Student: Which surface of the target does this antibody Fv cover?

Tutor: It lies across several strands, their adjoining loops and part of a helix in a DUF4911 domain-containing protein from Desulfonatronum. Every structure and outcome here is predicted, and none is measured.

Student: The target sequence is MSESNTGRGPRWSSRIYLRVDPGDIAVMKFFLEACDNLAFLSTISPHTAVARLVFAPDQEIEVRRFLHAVALETPWTEVWSCRGNEP

The starting Fv is VH: QVQLVESGGGVVQPGRSLRLSCAASGFTVSDYNMHWVRQAPGKGLEWVALIQYYRGTKYYADSVKGRFTISRDNSKNTVYLQVNTLRAEDTALYYCAREGGDDDYYYDSALGYWGQGTLVTVSS VL: QSVLTQPPSVSAAPGQMVTISCSGSSSDPDLLGMSWYQHLPGTAPKLLIYDDNKRPSGIPDRFSGSKSGTSVTLGITGLQTGDEADYYCGTFDLDNPRRVFGGGTKLTVL

Predicted structure:
Amino acid sequence: MSESNTGRGPRWSSRIYLRVDPGDIAVMKFFLEACDNLAFLSTISPHTAVARLVFAPDQEIEVRRFLHAVALETPWTEVWSCRGNEP
Amino acid sequence: QVQLVESGGGVVQPGRSLRLSCAASGFTVSDYNMHWVRQAPGKGLEWVALIQYYRGTKYYADSVKGRFTISRDNSKNTVYLQVNTLRAEDTALYYCAREGGDDDYYYDSALGYWGQGTLVTVSS
Amino acid sequence: QSVLTQPPSVSAAPGQMVTISCSGSSSDPDLLGMSWYQHLPGTAPKLLIYDDNKRPSGIPDRFSGSKSGTSVTLGITGLQTGDEADYYCGTFDLDNPRRVFGGGTKLTVL
Repeated sequence: MSESNTGRGPRWSSRIYLRVDPGDIAVMKFFLEACDNLAFLSTISPHTAVARLVFAPDQEIEVRRFLHAVALETPWTEVWSCRGNEP
Repeated sequence: QVQLVESGGGVVQPGRSLRLSCAASGFTVSDYNMHWVRQAPGKGLEWVALIQYYRGTKYYADSVKGRFTISRDNSKNTVYLQVNTLRAEDTALYYCAREGGDDDYYYDSALGYWGQGTLVTVSS
Repeated sequence: QSVLTQPPSVSAAPGQMVTISCSGSSSDPDLLGMSWYQHLPGTAPKLLIYDDNKRPSGIPDRFSGSKSGTSVTLGITGLQTGDEADYYCGTFDLDNPRRVFGGGTKLTVL
């Protein structure tokens, strides 16, 4: 087990919650996977099309740039966000 | 250590105003979602207001909307709750709370840190 | 608006186990995971459980959370007199950003 598993490194603890049409969530995930571990996208509520991005707090500027860059193809509305703890 | 210290409570007449303060240490208030939660005598916890870290977006409980204003002063690392047009039912111990904790990956909006509260009594 | 329902009181003897239920009156899918708070008289509330079943650092494992259907349960084993407190469940409503608390449960340790 590496020392990094003891909680010494950065954590994926910041979250942005998005309303995105269900058909666009997979497209946004496809674009995100081209961004080399920038964030993890998952669906929270299939009924209301709420998705969640999870990312390291120090990546927030790049995550928000990504969201701006994909807005025409995958329109989204931010419904909530939380900043995670820094190690 | 994360600490939250509320102040500014007191005894006031109905219709009057107070400004509650929540001085934070151990973290930067503008980096976290910050909440006010109150407890009236003999009652449970009631959420009052929040200010988001991102852009300072503000949300209020229906019972206080239009009368209370949450704000923050980043230079003083302090969150405020301006409580206007006070009513008898606003009598409560007012807590400041921060979202999250110090070591968990899955803190979805839980309130990990709380202050000791400041008492507001609305009395004629 | 979502309403969280808790029993008003529970009791058990020292060393025994108690459970406290929390259920929503609506099936709103935009509620986040359930958290639990202990409120001892004269102190600040304290987070015991988040995301239905996870413990923050420093919370003993005799406190546990579980979910069954639409109901979330706080379990306390090895009851101590110091556990006598009010216990609140809480969640966050993404659809109308706000925090929701249950009415609270008074635990008496006899």

HC and LC mark the binder's heavy and light chains, each numbered sequentially. HC Tyr32 hydrogen-bonds to target Asn85, and LC Leu32 rests against target Tyr17. Would HC Tyr32Trp/LC Leu32Val tighten or loosen the grip?

Tutor: Neither, by prediction, so the start remains the reference, our best design so far. Tryptophan trades the hydrogen bond for packing against target Gly84 and Asn85, while valine still reaches Tyr17.

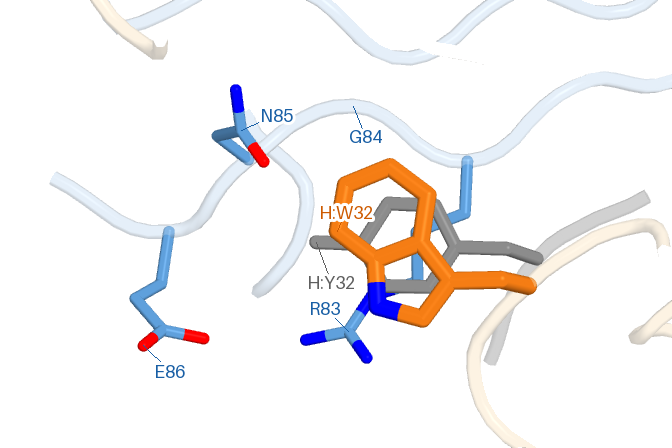
HC Tyr32Trp beside target Gly84 and Asn85, with the old side chain gray, the new one orange and target residues blue. Only one of the repeated predictions is pictured each time, with dashes for its possible hydrogen bonds; the discussion ignores those that don't recur across predictions.

Student: HC Tyr53 hydrogen-bonds to target Glu60 and Arg64, while HC Tyr59 and LC Leu94 flank target Trp80. Does HC Tyr53Leu/HC Tyr59Trp/LC Leu94Arg make a stronger partner than the reference?

Tutor: No, a far weaker one is predicted. No reliable pose emerges, and no single change can be blamed.

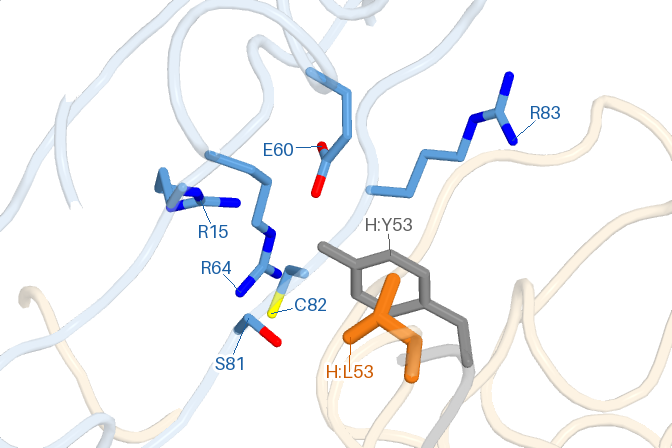
HC Tyr53Leu near target Glu60 and Arg64.

Student: HC Asp31 forms a salt bridge with target Arg83. Is HC Asp31His likely to strengthen binding?

Tutor: No, it is predicted to be neutral. Histidine packs against and hydrogen-bonds to target Arg83 and Glu86, perhaps offsetting the lost bridge.

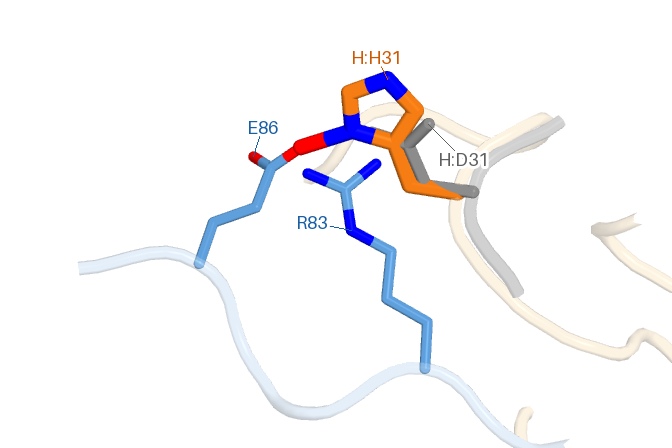
HC Asp31His with target Arg83 and Glu86.

Student: HC Asn33 touches target Trp80 and hydrogen-bonds to the Ser81 backbone. Is HC Asn33Arg a help, a hindrance or neither?

Tutor: A large predicted hindrance, leaving the binder's placement uncertain. Arginine may be too long for this close approach to the backbone.

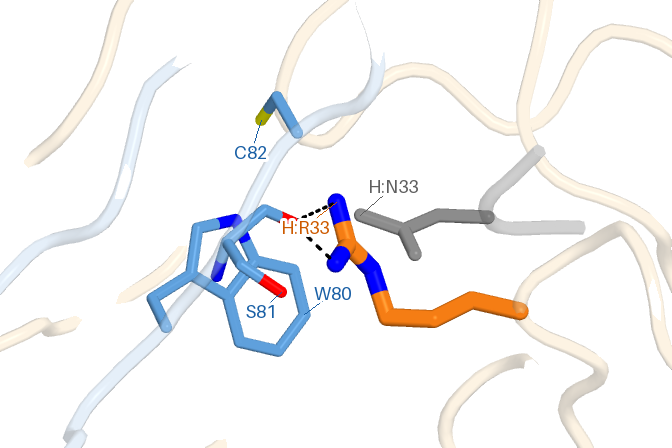
HC Asn33Arg near target Trp80 and Ser81.

Student: HC Glu99 only grazes target Trp80 and Cys82. Would HC Glu99Asn tighten or loosen the grip?

Tutor: Neither, as modelled. Asparagine just brushes target Cys82, so little changes at the interface.

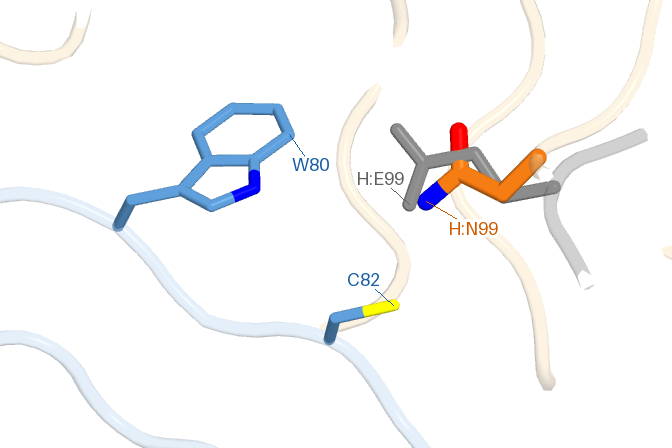
HC Glu99Asn with target Trp80 and Cys82.

Student: Besides bonding to the helix, HC Tyr53 lies against target Ser81, Cys82 and Arg83. Does HC Tyr53Phe give the target a stronger partner?

Tutor: No, a much weaker one is expected, with no dependable pose. Phenylalanine keeps the ring and lacks only the hydroxyl, suggesting that the hydrogen bonds to target Glu60 and Arg64 anchor this loop.

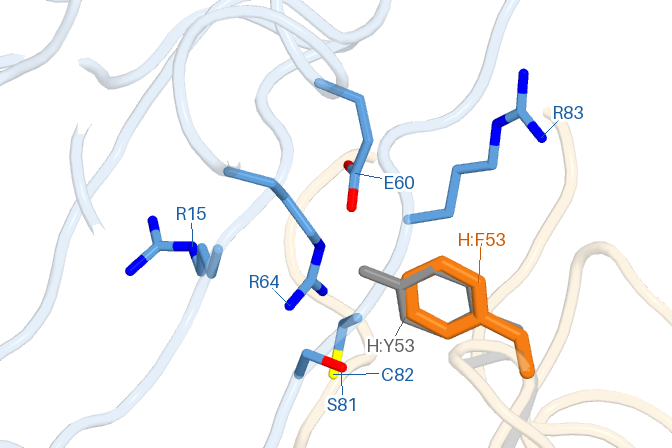
HC Tyr53Phe near target Glu60 and Arg64.

Student: HC Gln52, like HC Asn33, contacts target Trp80 and the Ser81 backbone, and HC Asp31 pairs with target Arg83. Is HC Asp31Asn/Asn33Pro/Gln52Asn likely to strengthen binding?

Tutor: No, predicted binding falls sharply, and the pose is unresolved. Proline cannot donate a hydrogen bond and asparagine has less reach than glutamine, but these possible causes cannot be separated.

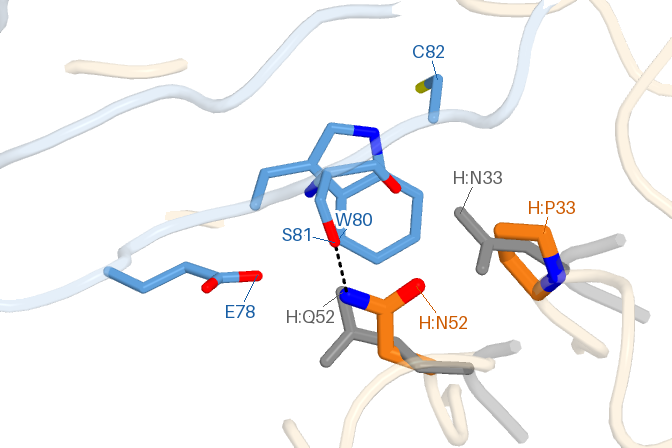
HC Asn33Pro/Gln52Asn near target Trp80 and Ser81.

Student: HC Tyr105 leans on target Arg11, while LC Asp28 has no lasting target contact. What is your verdict on HC Tyr105Asp/LC Asp28Asn?

Tutor: Neither help nor hindrance is predicted. Neither new residue holds the target steadily, so the Arg11 contact looks dispensable.

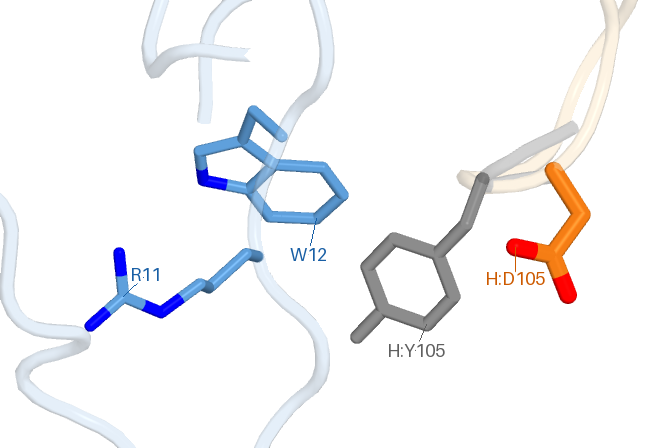
HC Tyr105Asp with target Arg11 and Trp12.

Student: HC Tyr106 skims target Arg15, and LC Pro97 sits against target Trp80. Would HC Tyr106Arg/LC Pro97Lys tighten or loosen the grip?

Tutor: Loosen it, the prediction says. Arginine meets target Asn85, and lysine meets Val79 instead of Trp80. Losing proline's packing may matter, though this mutant cannot establish that.

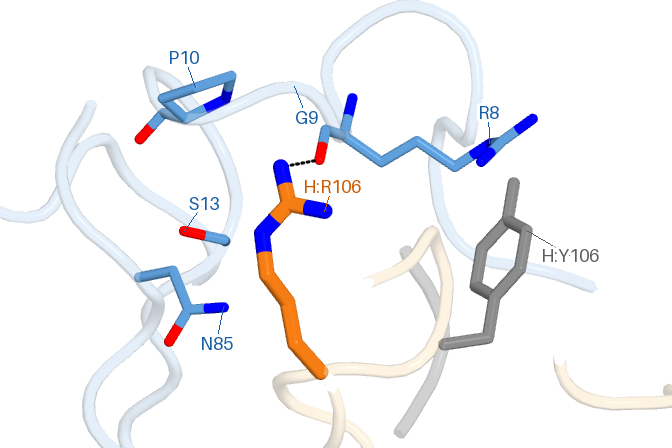
HC Tyr106Arg near target Ser13 and Asn85, with the old binder overlaid on the new pose.

Student: HC Leu50 touches target Trp80, and LC Pro29 touches target Thr48. Does HC Leu50Val/LC Pro29His make a stronger partner?

Tutor: Yes, a stronger one is predicted, and it becomes the reference. Valine retains the contact with target Trp80, while histidine makes no stable contact. These contacts do not explain the gain.

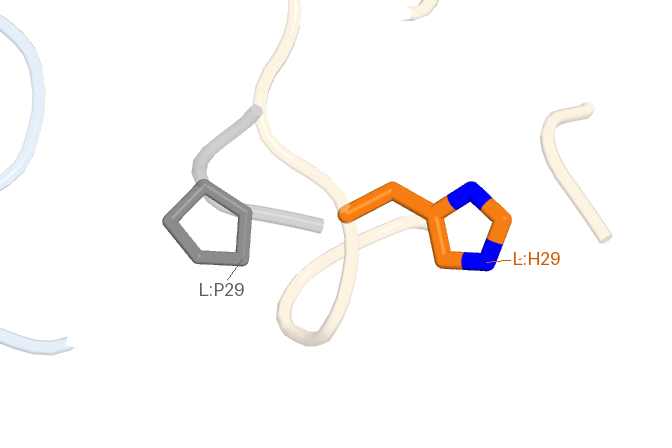
LC Pro29His, with the old binder overlaid on the new pose and no target residue close enough to draw.

Student: LC Pro97 still rests on target Trp80. Is LC Pro97Lys alone likely to strengthen binding?

Tutor: No, it is expected to weaken it. Lysine touches target Val79 and Trp80, but hydrogen bonds disappear between HC Tyr53 and target Arg64 and between HC Ser109 and target Trp80. Compact, rigid proline may help seat the surrounding loops, which would also fit the earlier mutant containing this change.

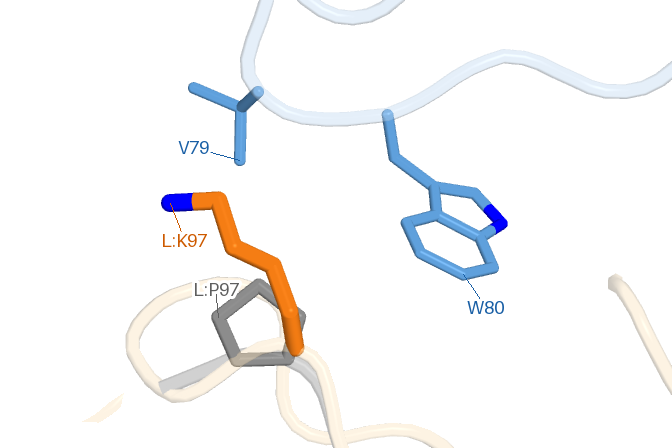
LC Pro97Lys with target Val79 and Trp80.

Student: In this reference, HC Asn33 bonds to the target's Ser81 backbone, HC Tyr106 touches target Val54, and LC Asp95 forms a salt bridge with target Arg19. Does HC Asn33Ser/HC Tyr106Lys/LC Asp95Gln help or hinder?

Tutor: It hinders predicted binding, and the pose moves. Serine touches target Trp80, lysine makes a backbone hydrogen bond with Asn85, and glutamine makes one with Arg19 while touching Thr48. The Ser81 bond and the salt bridges to target Arg19 and Arg83 are lost, plausibly a combined cost.

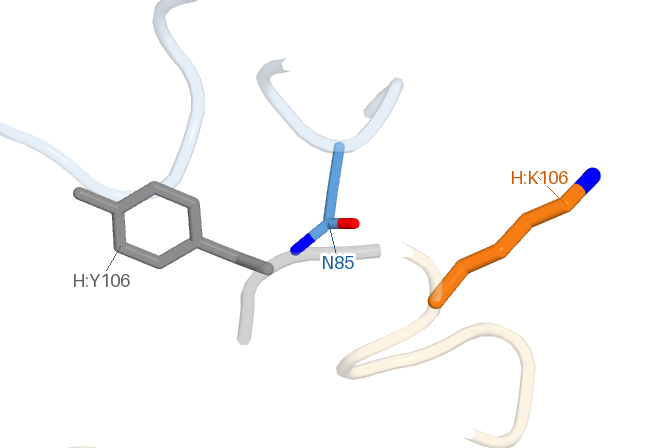
HC Tyr106Lys near target Asn85, with the old binder overlaid on the new pose.

Student: HC Asp108 hydrogen-bonds to target Tyr17 and pairs with target Arg52. Would HC Asp108Lys tighten or loosen the grip?

Tutor: Loosen it, as computed. Lysine finds no steady partner and the binder shifts. A positive charge probably suits this arginine-bearing patch poorly.

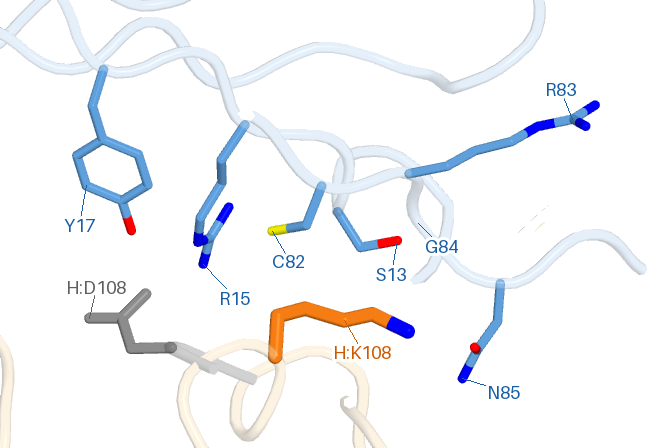
HC Asp108Lys near target Arg15 and Tyr17.

Student: HC Tyr53 holds target Glu60 and Arg64, HC Tyr106 meets target Val54, and HC Asp108 holds target Tyr17 and Arg52. Does HC Tyr53Arg/Tyr106Phe/Asp108Ser make a stronger partner?

Tutor: No, a far weaker one is predicted, in an altered pose. Arginine forms a salt bridge with target Glu60 but approaches the like-charged Arg64. Phenylalanine touches target Trp12, and serine makes no lasting contact. Repulsion and the loss of aspartate's bonds could both contribute.

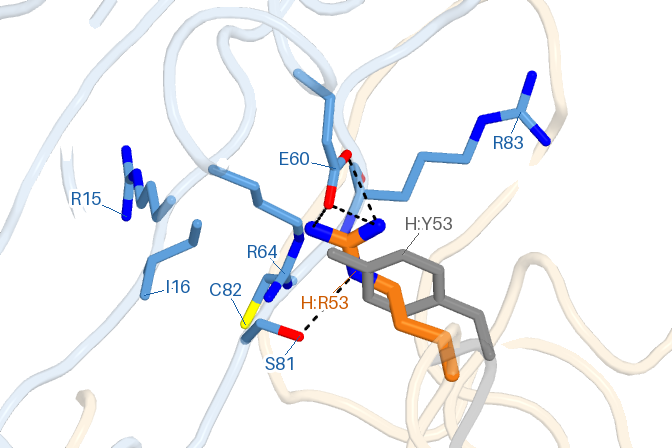
HC Tyr53Arg with target Glu60 and Arg64.

Student: Is HC Tyr53Met, replacing that same partner of target Glu60 and Arg64, likely to strengthen binding?

Tutor: No, it greatly weakens modelled binding. Methionine still lies against target Cys82 and Arg83, but the bonds to the helix vanish and the binder moves. As with phenylalanine, hydrophobic bulk alone seems insufficient.

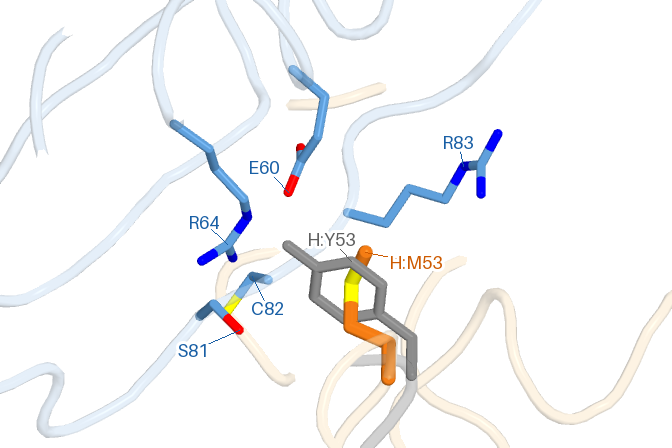
HC Tyr53Met near target Glu60, Arg64, Cys82 and Arg83.

Student: LC Phe92 presses against target Trp80. Is LC Phe92Asn a help, a hindrance or neither?

Tutor: A predicted help, and this mutant becomes the reference. Asparagine still touches target Trp80. In the shifted pose, HC His35 packs against that ring, HC Glu99 hydrogen-bonds to it, and HC Tyr59 bonds to the target's Val79 backbone, although some other contacts go. The smaller side chain may let the heavy chain settle more favorably.

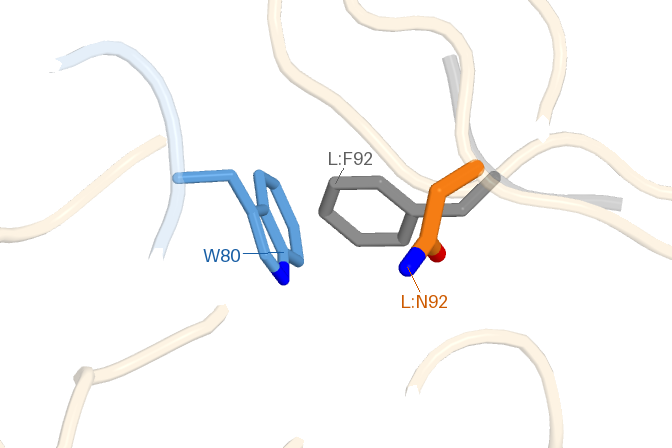
LC Phe92Asn beside target Trp80.

Student: Now HC Glu99 bonds to target Trp80, HC Tyr105 has no steady contact, and HC Tyr106 lies along target Cys82, Arg83 and Gly84. Would HC Glu99Asn/Tyr105Asp/Tyr106Arg tighten or loosen the grip?

Tutor: Tighten it, by prediction, giving a new reference. Asparagine only grazes target Cys82, and aspartate Trp12. Arginine packs against target Trp12 and Gly84, bonds through its own backbone to Arg15, and hydrogen-bonds to the Arg83 and Gly84 backbone. That network may explain the gain, but arginine's role is not isolated. Each change appeared earlier in a neutral or worse mutant, so context seems to matter.

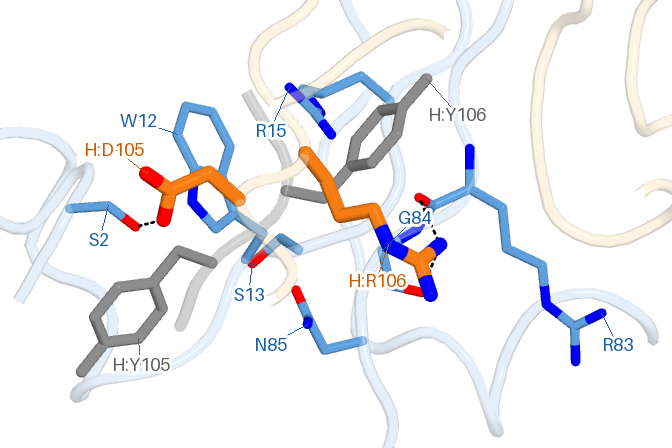
HC Tyr105Asp/Tyr106Arg near target Trp12, Arg15, Arg83 and Gly84.

Student: Which design is best overall?

Tutor: This one, predicted to bind far better than the start. It carries HC Leu50Val/Glu99Asn/Tyr105Asp/Tyr106Arg and LC Pro29His/Phe92Asn, and its sequence is VH: QVQLVESGGGVVQPGRSLRLSCAASGFTVSDYNMHWVRQAPGKGLEWVAVIQYYRGTKYYADSVKGRFTISRDNSKNTVYLQVNTLRAEDTALYYCARNGGDDDDRYDSALGYWGQGTLVTVSS VL: QSVLTQPPSVSAAPGQMVTISCSGSSSDHDLLGMSWYQHLPGTAPKLLIYDDNKRPSGIPDRFSGSKSGTSVTLGITGLQTGDEADYYCGTNDLDNPRRVFGGGTKLTVL

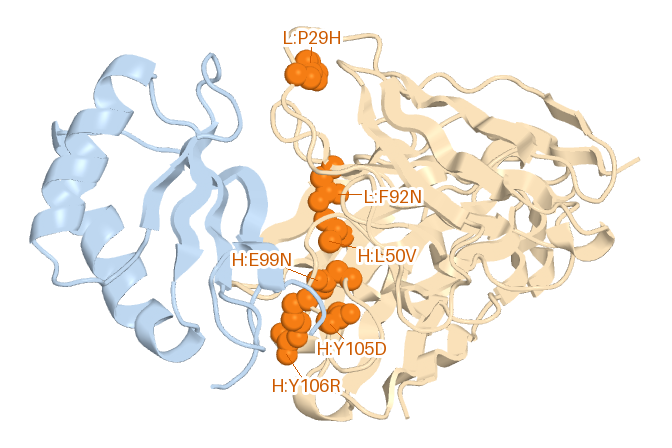
The final complex, with the target pale blue, the binder pale orange and side chains that differ from the start as orange spheres.

Student: What does this target want from a binder?

Tutor: The predictions favor enclosing target Trp80 with HC His35, Val50, Gln52 and Tyr59 and LC Asn92, Leu94 and Pro97, where more bulk is not always better. They favor HC Tyr53, hydroxyl included, for target Glu60 and Arg64, and the amides of HC Asn33 and Gln52 for the target's Ser81 backbone. Acidic HC Asp108 suits target Arg15 and Tyr17, while HC Arg106, alongside its companion changes, suits the backbone of target Arg83 and Gly84. They argue against replacing HC Tyr53, and against long, positively charged side chains in place of HC Asn33, HC Asp108 or LC Pro97.